A binder at this site on bacterial uroporphyrin-III C-methyltransferase faced a mixed chemical problem. The surface was made of loops and neighbouring helices, where arginines and lysines, whose charges are costly to take out of water, lay among tryptophans and other hydrophobic residues.

The target sequence was: MSKIALKRAYEQADKDDGCRILVDRLWPRGIKKEDAAIDEWLKEIGPSNELRKWFGHDSEKWPEFRKRYFQELEKNPEAVEPLTEIAKNQRQVTLIFSAKDSEHNNAVVLKEYLEEKLSS

The starting design, a 64-residue minibinder, was: QFNLTDDEDDDEANYRLLREVAELPDIPEIKELYDELYDALEYVDLRAARRAYRELIRELRKAQ

Co-folded model of the target and the binder:
Amino acid sequence: MSKIALKRAYEQADKDDGCRILVDRLWPRGIKKEDAAIDEWLKEIGPSNELRKWFGHDSEKWPEFRKRYFQELEKNPEAVEPLTEIAKNQRQVTLIFSAKDSEHNNAVVLKEYLEEKLSS
Amino acid sequence: QFNLTDDEDDDEANYRLLREVAELPDIPEIKELYDELYDALEYVDLRAARRAYRELIRELRKAQ
């Protein structure tokens, strides 16, 4: 079972990052594909447009966003399966995200979800 | 083909456009419109996205 880390897309890639997986719906602004060092882009795993529109990066909505996104992940196993397969086969996975708030973003929720499902 | 809509079913086409635009030439007017398009898609403001997209395509044609 891999270790799961989080890193902003705008931070420098490091070999210790292992498999670098972008989990946002949008490609990071201003980063060329050849410079991003992204091994996989799983855009379907990100929060729905409806949830993103409602959330609007409003930190006061974080507890409800976290709950709703967790529910979306449970209802969408096809979007989650590629990530769980990578996590089973890699020693290190790093979830890449663009949000400025490192504590209140989709990648934080996704890491928690993945750790829960993989730690039987 | 770039079809921006209010419909979530066209969501993939809108985000594919964003990737294609990111590799465009370093021209100030085009970069400003790209940023407007990106912001609109980031906040799921599809009307703003359509406006920015239309103007972006117009500027790209002028640059050719």

All structures were modelled, and all effects on binding were predicted from them rather than measured. Each mutant was made from the best design so far, the incumbent, and compared with it. Replacements always refer to binder residues.

The R19V mutant was assessed first, and its predicted binding was stronger than that of the start. The start had no reliable bound arrangement, whereas V19, in helix 1, rested against target W27 and W41. A compact hydrophobic side chain plausibly suited those rings in this setting. R19V became the incumbent.

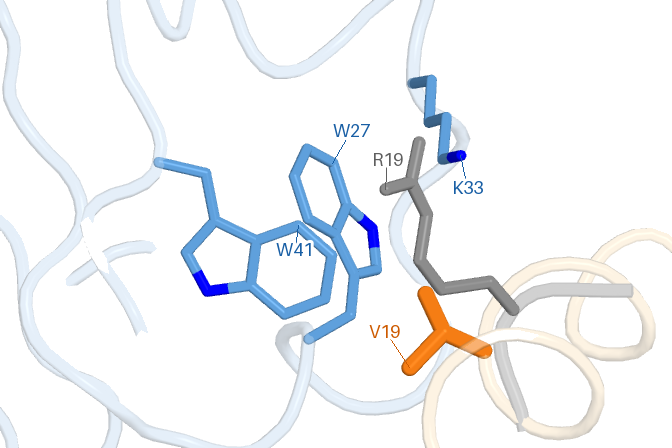
R19V is shown with the old side chain in gray, the new one in orange, and target W27, K33 and W41 in blue. The close-ups each come from a single predicted structure, whose polar contacts are dashed; a bond that most other predictions lack is treated as absent in the text.

With E42N applied, predicted binding was reduced. E42, in helix 2, had formed a salt bridge with target R29 and a hydrogen bond to target H57, and the mutant could not be placed with confidence. Asparagine, shorter and uncharged, probably could not stand in for the glutamate. The incumbent stayed.

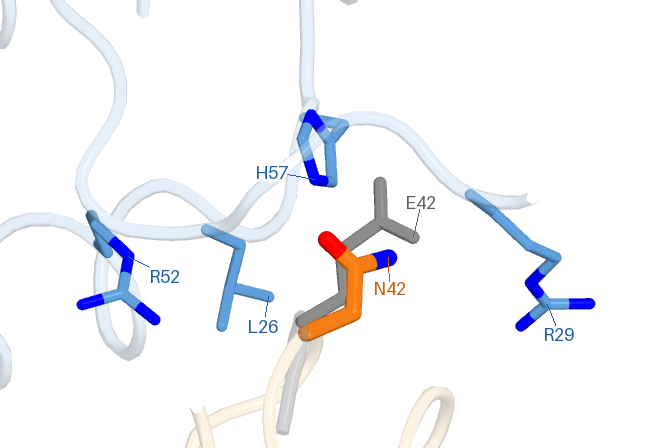
E42N is shown with target L26, R29, R52 and H57.

Relative to the incumbent, E20Q+E23K+Y38R was predicted to bind far worse. In helix 1, E20 had grazed target K33, while E23 had touched target K32 and hydrogen-bonded to the K33 backbone. Y38, in helix 2, had lain against target L26, P28 and R29, hydrogen-bonding to the backbone of W27 and R29. No dependable complex emerged. Adding positive charge opposite a basic loop was a likely cause, though no single replacement could be blamed.

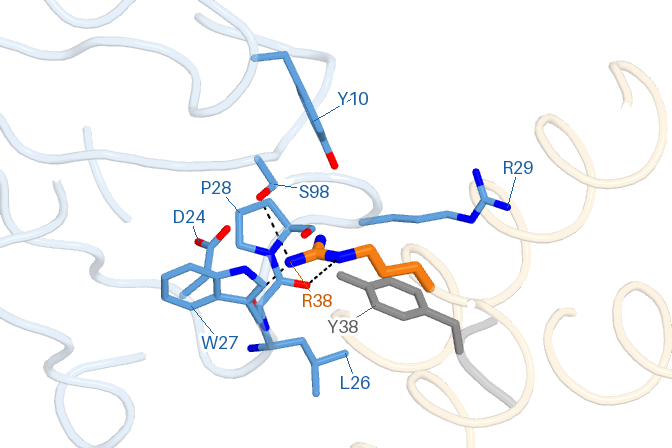
Y38R is shown with target Y10, D24, L26, W27, P28, R29 and S98.

Predicted affinity for Q1D+Y38W+V44G fell sharply. Q1, at the chain's tip, had made no lasting contact, but V44, in a loop, had leaned on target N49, R52 and K53. The mutant's placement was uncertain. Glycine offered no side chain for that packing, and tryptophan may have fitted the tyrosine's niche poorly.

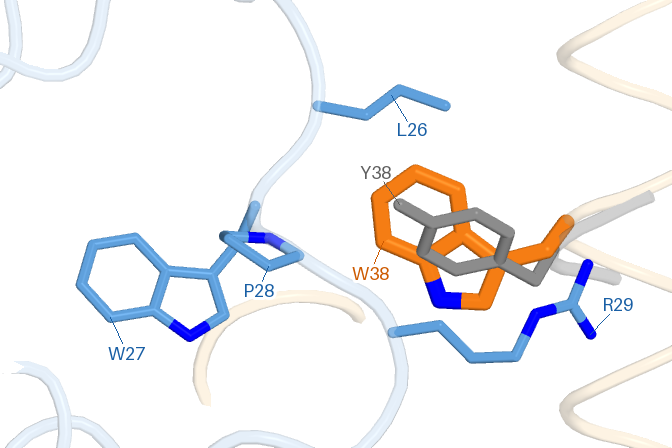
Y38W is overlaid on the earlier design's pose, with target L26, W27, P28 and R29.

With Y43H, the modelled association seemed to hold. Y43, in helix 2, had covered target G56 and H57, whereas histidine only brushed target K53. Binder Y15 gained contact with target R25, perhaps offsetting the loss of E42's hydrogen bond to target H57 and V44's contact with target R52. The replacement was not kept.

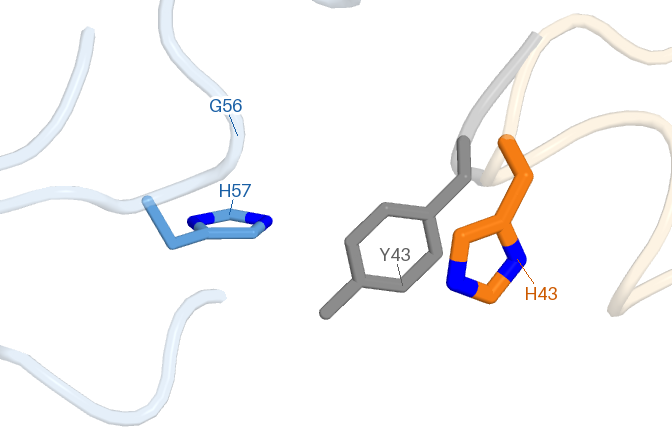
Y43H is shown with target G56 and H57.

D9L was predicted to leave the binder holding the target more tightly. Neither residue at this helix 1 position made steady contact, but binder N14 gained a hydrogen bond to the target R25 backbone and contact with target W41. The effect was presumably indirect, perhaps because leucine favors a helix more than aspartate does. The incumbent now carried D9L+R19V.

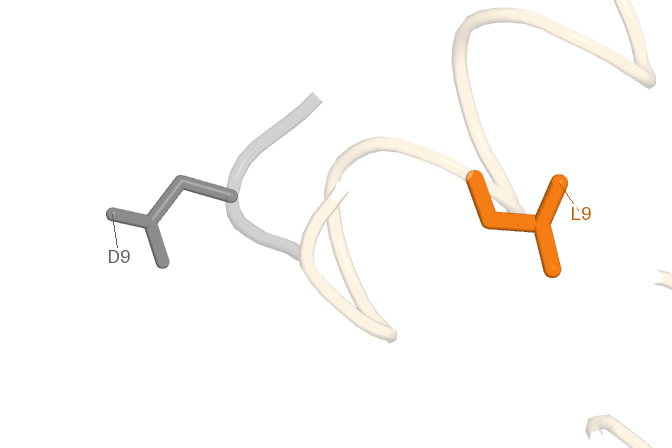
D9L is shown with the old binder overlaid on the new pose and no target residue near enough to draw.

When L41W+E42I+V44W was assessed, its computed binding was weaker than the incumbent's. Binder W41, in helix 2, kept the leucine's contacts with target L26 and R52 and added R25. However, I42 lost the hydrogen bond to target H57, and W44 no longer reached target N49. The binder shifted, possibly to accommodate the larger rings: its D11 and E12 gained salt bridges to target R52 and R25, while its N14 lost the newly won contacts.

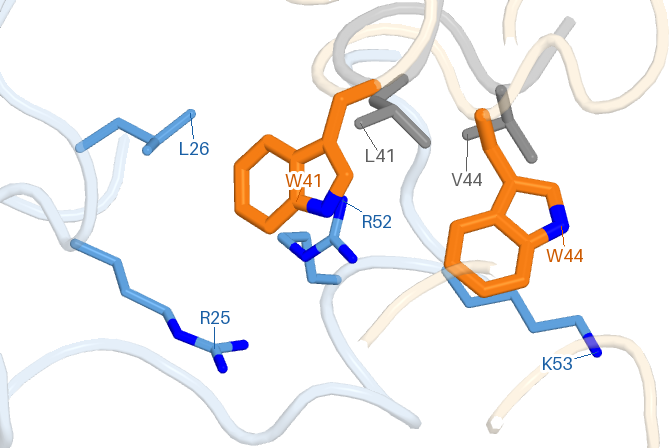
V44W and L41W are shown with target R25, L26, R52 and K53, the old binder overlaid on the new pose.

With D10E applied, predicted binding was roughly maintained. D10, in helix 1, had scarcely reached target R25 and N49; the longer glutamate met target L26 and formed a salt bridge with R52. Binder Y38 meanwhile lost contact with target P28, which may have cancelled the gain. The incumbent was retained.

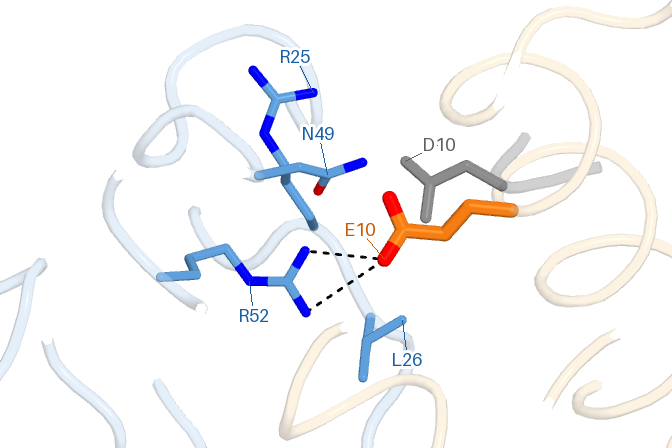
D10E is shown with target R25, L26, N49 and R52.

Against the incumbent, E42I alone was expected to bind worse. Isoleucine lay against target L26 instead of hydrogen-bonding to H57. Binder Y34 also lost target R29 and G30, and binder Y43 lost target G56. Hydrophobic contact apparently could not replace the glutamate's polar attachment.

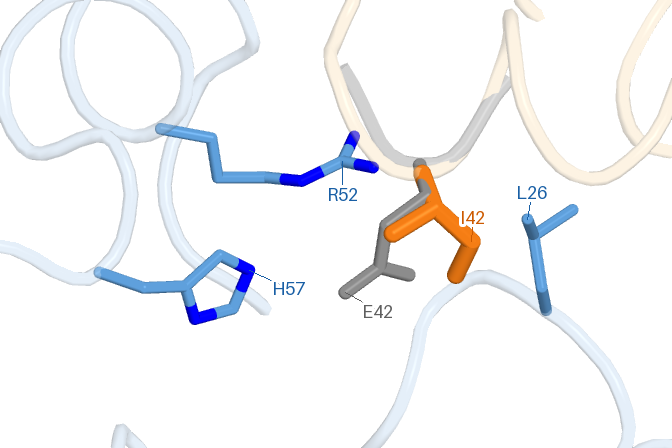
E42I is shown with target L26, R52 and H57.

Predicted affinity for E23S stayed about the same. E23 had rested on target K32, but close to the like charge of target E34. Serine only skimmed K32, K33 and E34, so lost packing and relieved repulsion may have balanced. It was not carried forward.

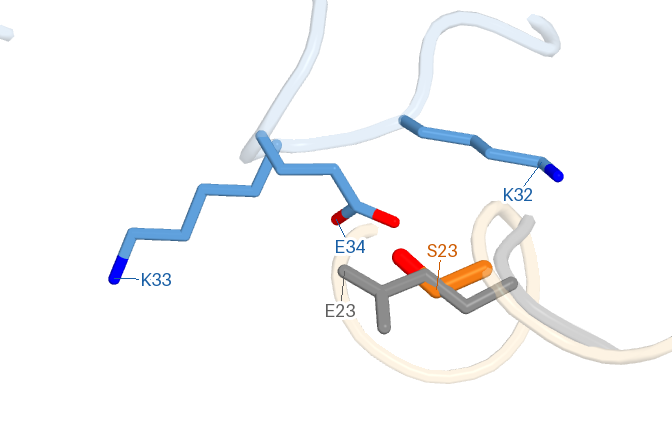
E23S is shown with target K32, K33 and E34.

With A22P+D39H+E42F, the modelled association deteriorated greatly. A22, in helix 1, had touched target G30; D39, in helix 2, had paired with the charge of target R29; and E42 had bonded to target H57. No trustworthy arrangement remained. Both the helical proline and the removal of two acids were plausible causes.

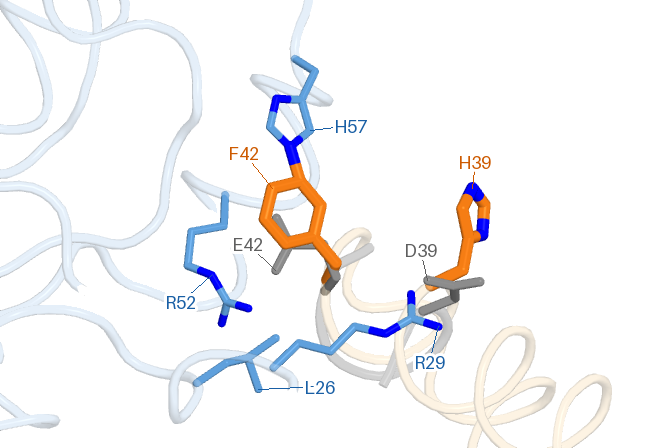
E42F and D39H are shown with target L26, R29, R52 and H57.

E42P left the binder, by prediction, attached far less tightly, and its position on the target was unresolved. Proline could not reproduce the glutamate's hydrogen bond to target H57 and, lacking a backbone amide hydrogen, may also have distorted the end of helix 2.

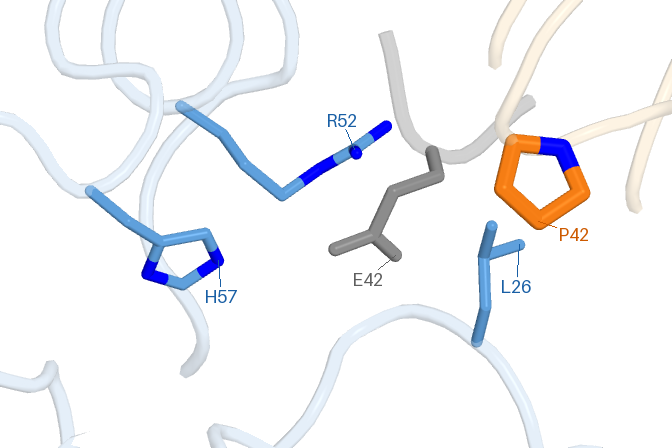
E42P is shown with target L26, R52 and H57.

For D10E+L18F+V19R, computed binding was far stronger than the incumbent's. E10 again reached target L26 and R52. In helix 1, L18 had only grazed target L26, whereas F18 sat against target W27. The restored R19 touched target W27 and K33, as valine had. Binder Y15 gained target K43 and binder E20 formed a salt bridge with target K33, although binder Y34 lost target R29. Since D10E alone had changed little, the new aromatic pairing was an attractive explanation, but no mutant isolated it. All three replacements passed into the incumbent.

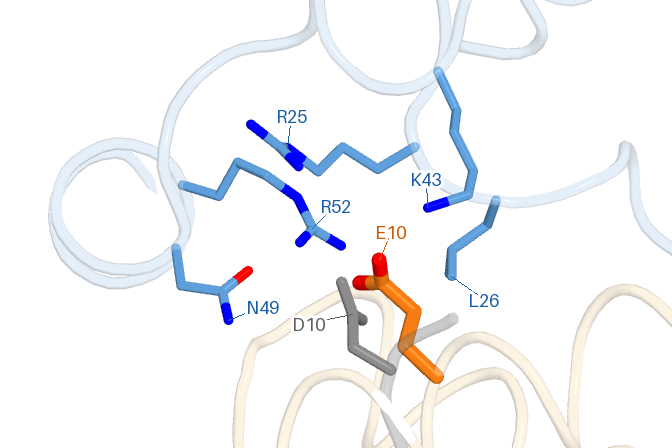
D10E is shown with target R25, L26, K43, N49 and R52.

With E12A+E23K+I57T applied, predicted binding was greatly reduced. None of these positions steadily touched the target before or after, so direct contacts did not explain the result. Elsewhere, binder R19 lost target W27 and K33, and binder E20 lost its packing on K33, despite new hydrogen bonds from binder D6 and N14. A less negative binder, or a fold disturbed by threonine in helix 3, might have been responsible.

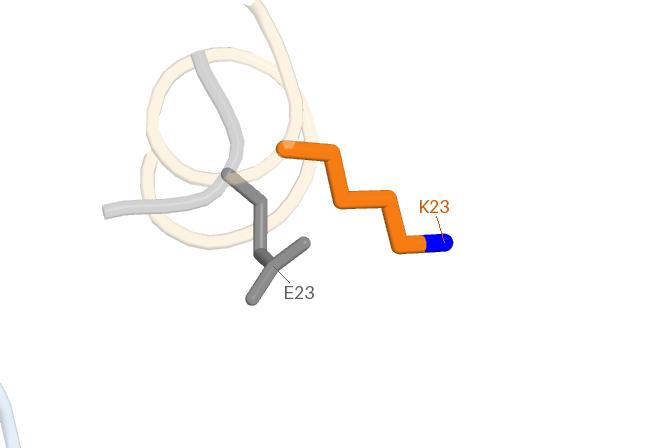
E23K is shown with no target residue near enough to draw.

Compared with the incumbent, Y38R alone was predicted to bind far worse. Arginine kept the hydrogen bond to the target W27 backbone and still touched target R29, but lost the R29 backbone bond and the packing against L26, W27 and P28. A flexible cation seemed a poor substitute for a flat ring in this basic loop.

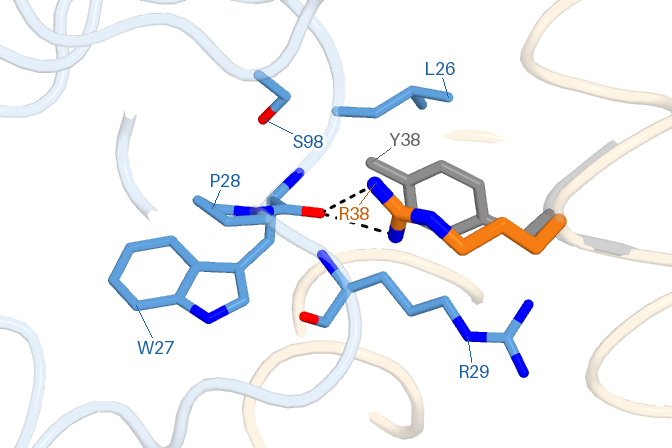
Y38R is shown with target L26, W27, P28, R29 and S98.

Predicted affinity for N14W+F18W+E42Y dropped steeply. N14, in helix 1, had hydrogen-bonded to the backbone of target R25 and W27, F18 had rested on W27, and E42 had held target H57. The mutant gave no convincing complex. Three larger side chains probably crowded the interface while sacrificing polar contacts.

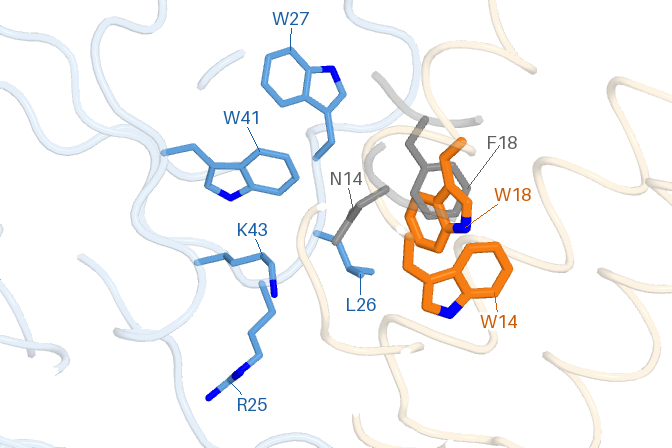
N14W and F18W are overlaid on the earlier design's pose, with target R25, L26, W27, W41 and K43.

With E10W+Y43N+V44Q, the modelled association seemed to deteriorate. W10 touched target R25 and L26 but gave up the R52 salt bridge. N43 lost the tyrosine's contacts with target G56 and H57, and Q44 engaged only target N49, adding a hydrogen bond to its backbone. Binder L41 and E42 lost their hydrogen bonds to target R52 and H57, suggesting that this whole edge had loosened.

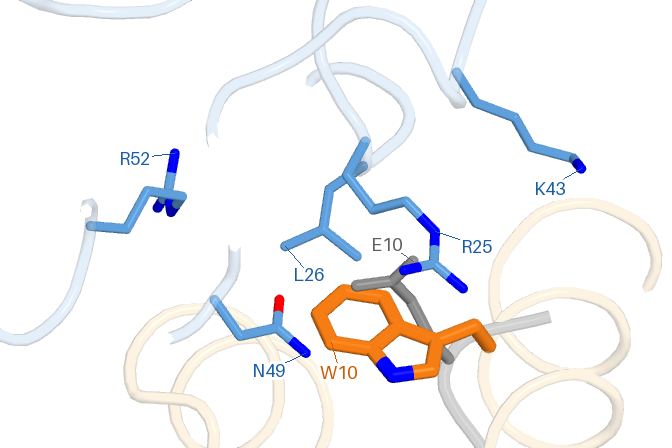
E10W is shown with target R25, L26, K43, N49 and R52.

The best design overall was therefore the D10E+L18F+V19R mutant. It differed from the start by D9L+D10E+L18F, position 19 having returned to arginine, and was predicted to bind far better, with a confidently modelled interface.

Its sequence was: QFNLTDDELEDEANYRLFREVAELPDIPEIKELYDELYDALEYVDLRAARRAYRELIRELRKAQ

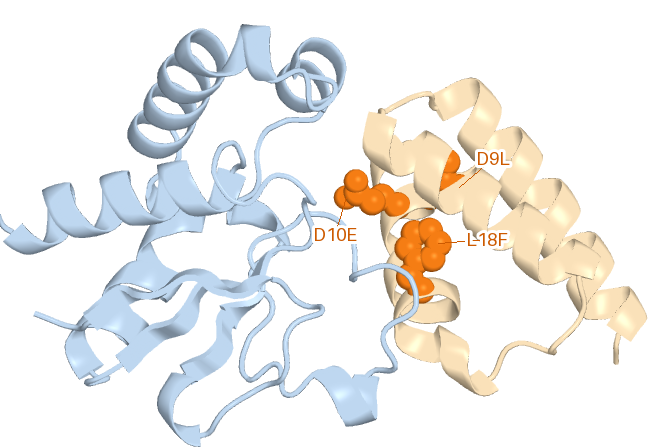
The whole final complex is shown with the target in pale blue, the binder in pale orange, and side chains that differ from the start as orange spheres.

The predictions favored a binder that combined aromatic packing with well-placed acids. The clearest evidence supported tyrosine at 38, fitted against the target loop from L26 to R29, and glutamate at 42, hydrogen-bonded to target H57. Leucine at 9 helped without steady contact.

Less directly, they favored phenylalanine at 18 against target W27, a small polar asparagine at 14 for the loop backbone, and the modest hydrophobes L41 and V44 near target R52. Acids matched the surrounding positive charges: binder E10 with target R52, D11 with K43, E20 with K33, and D35 and D39 with R29. Serine at 23 and histidine at 43 were tolerated. The predictions disfavored every tested departure from Y38 or E42, along with mutants that put proline in a helix, shifted the charge strongly toward positive, or added several bulky rings to the interface at once.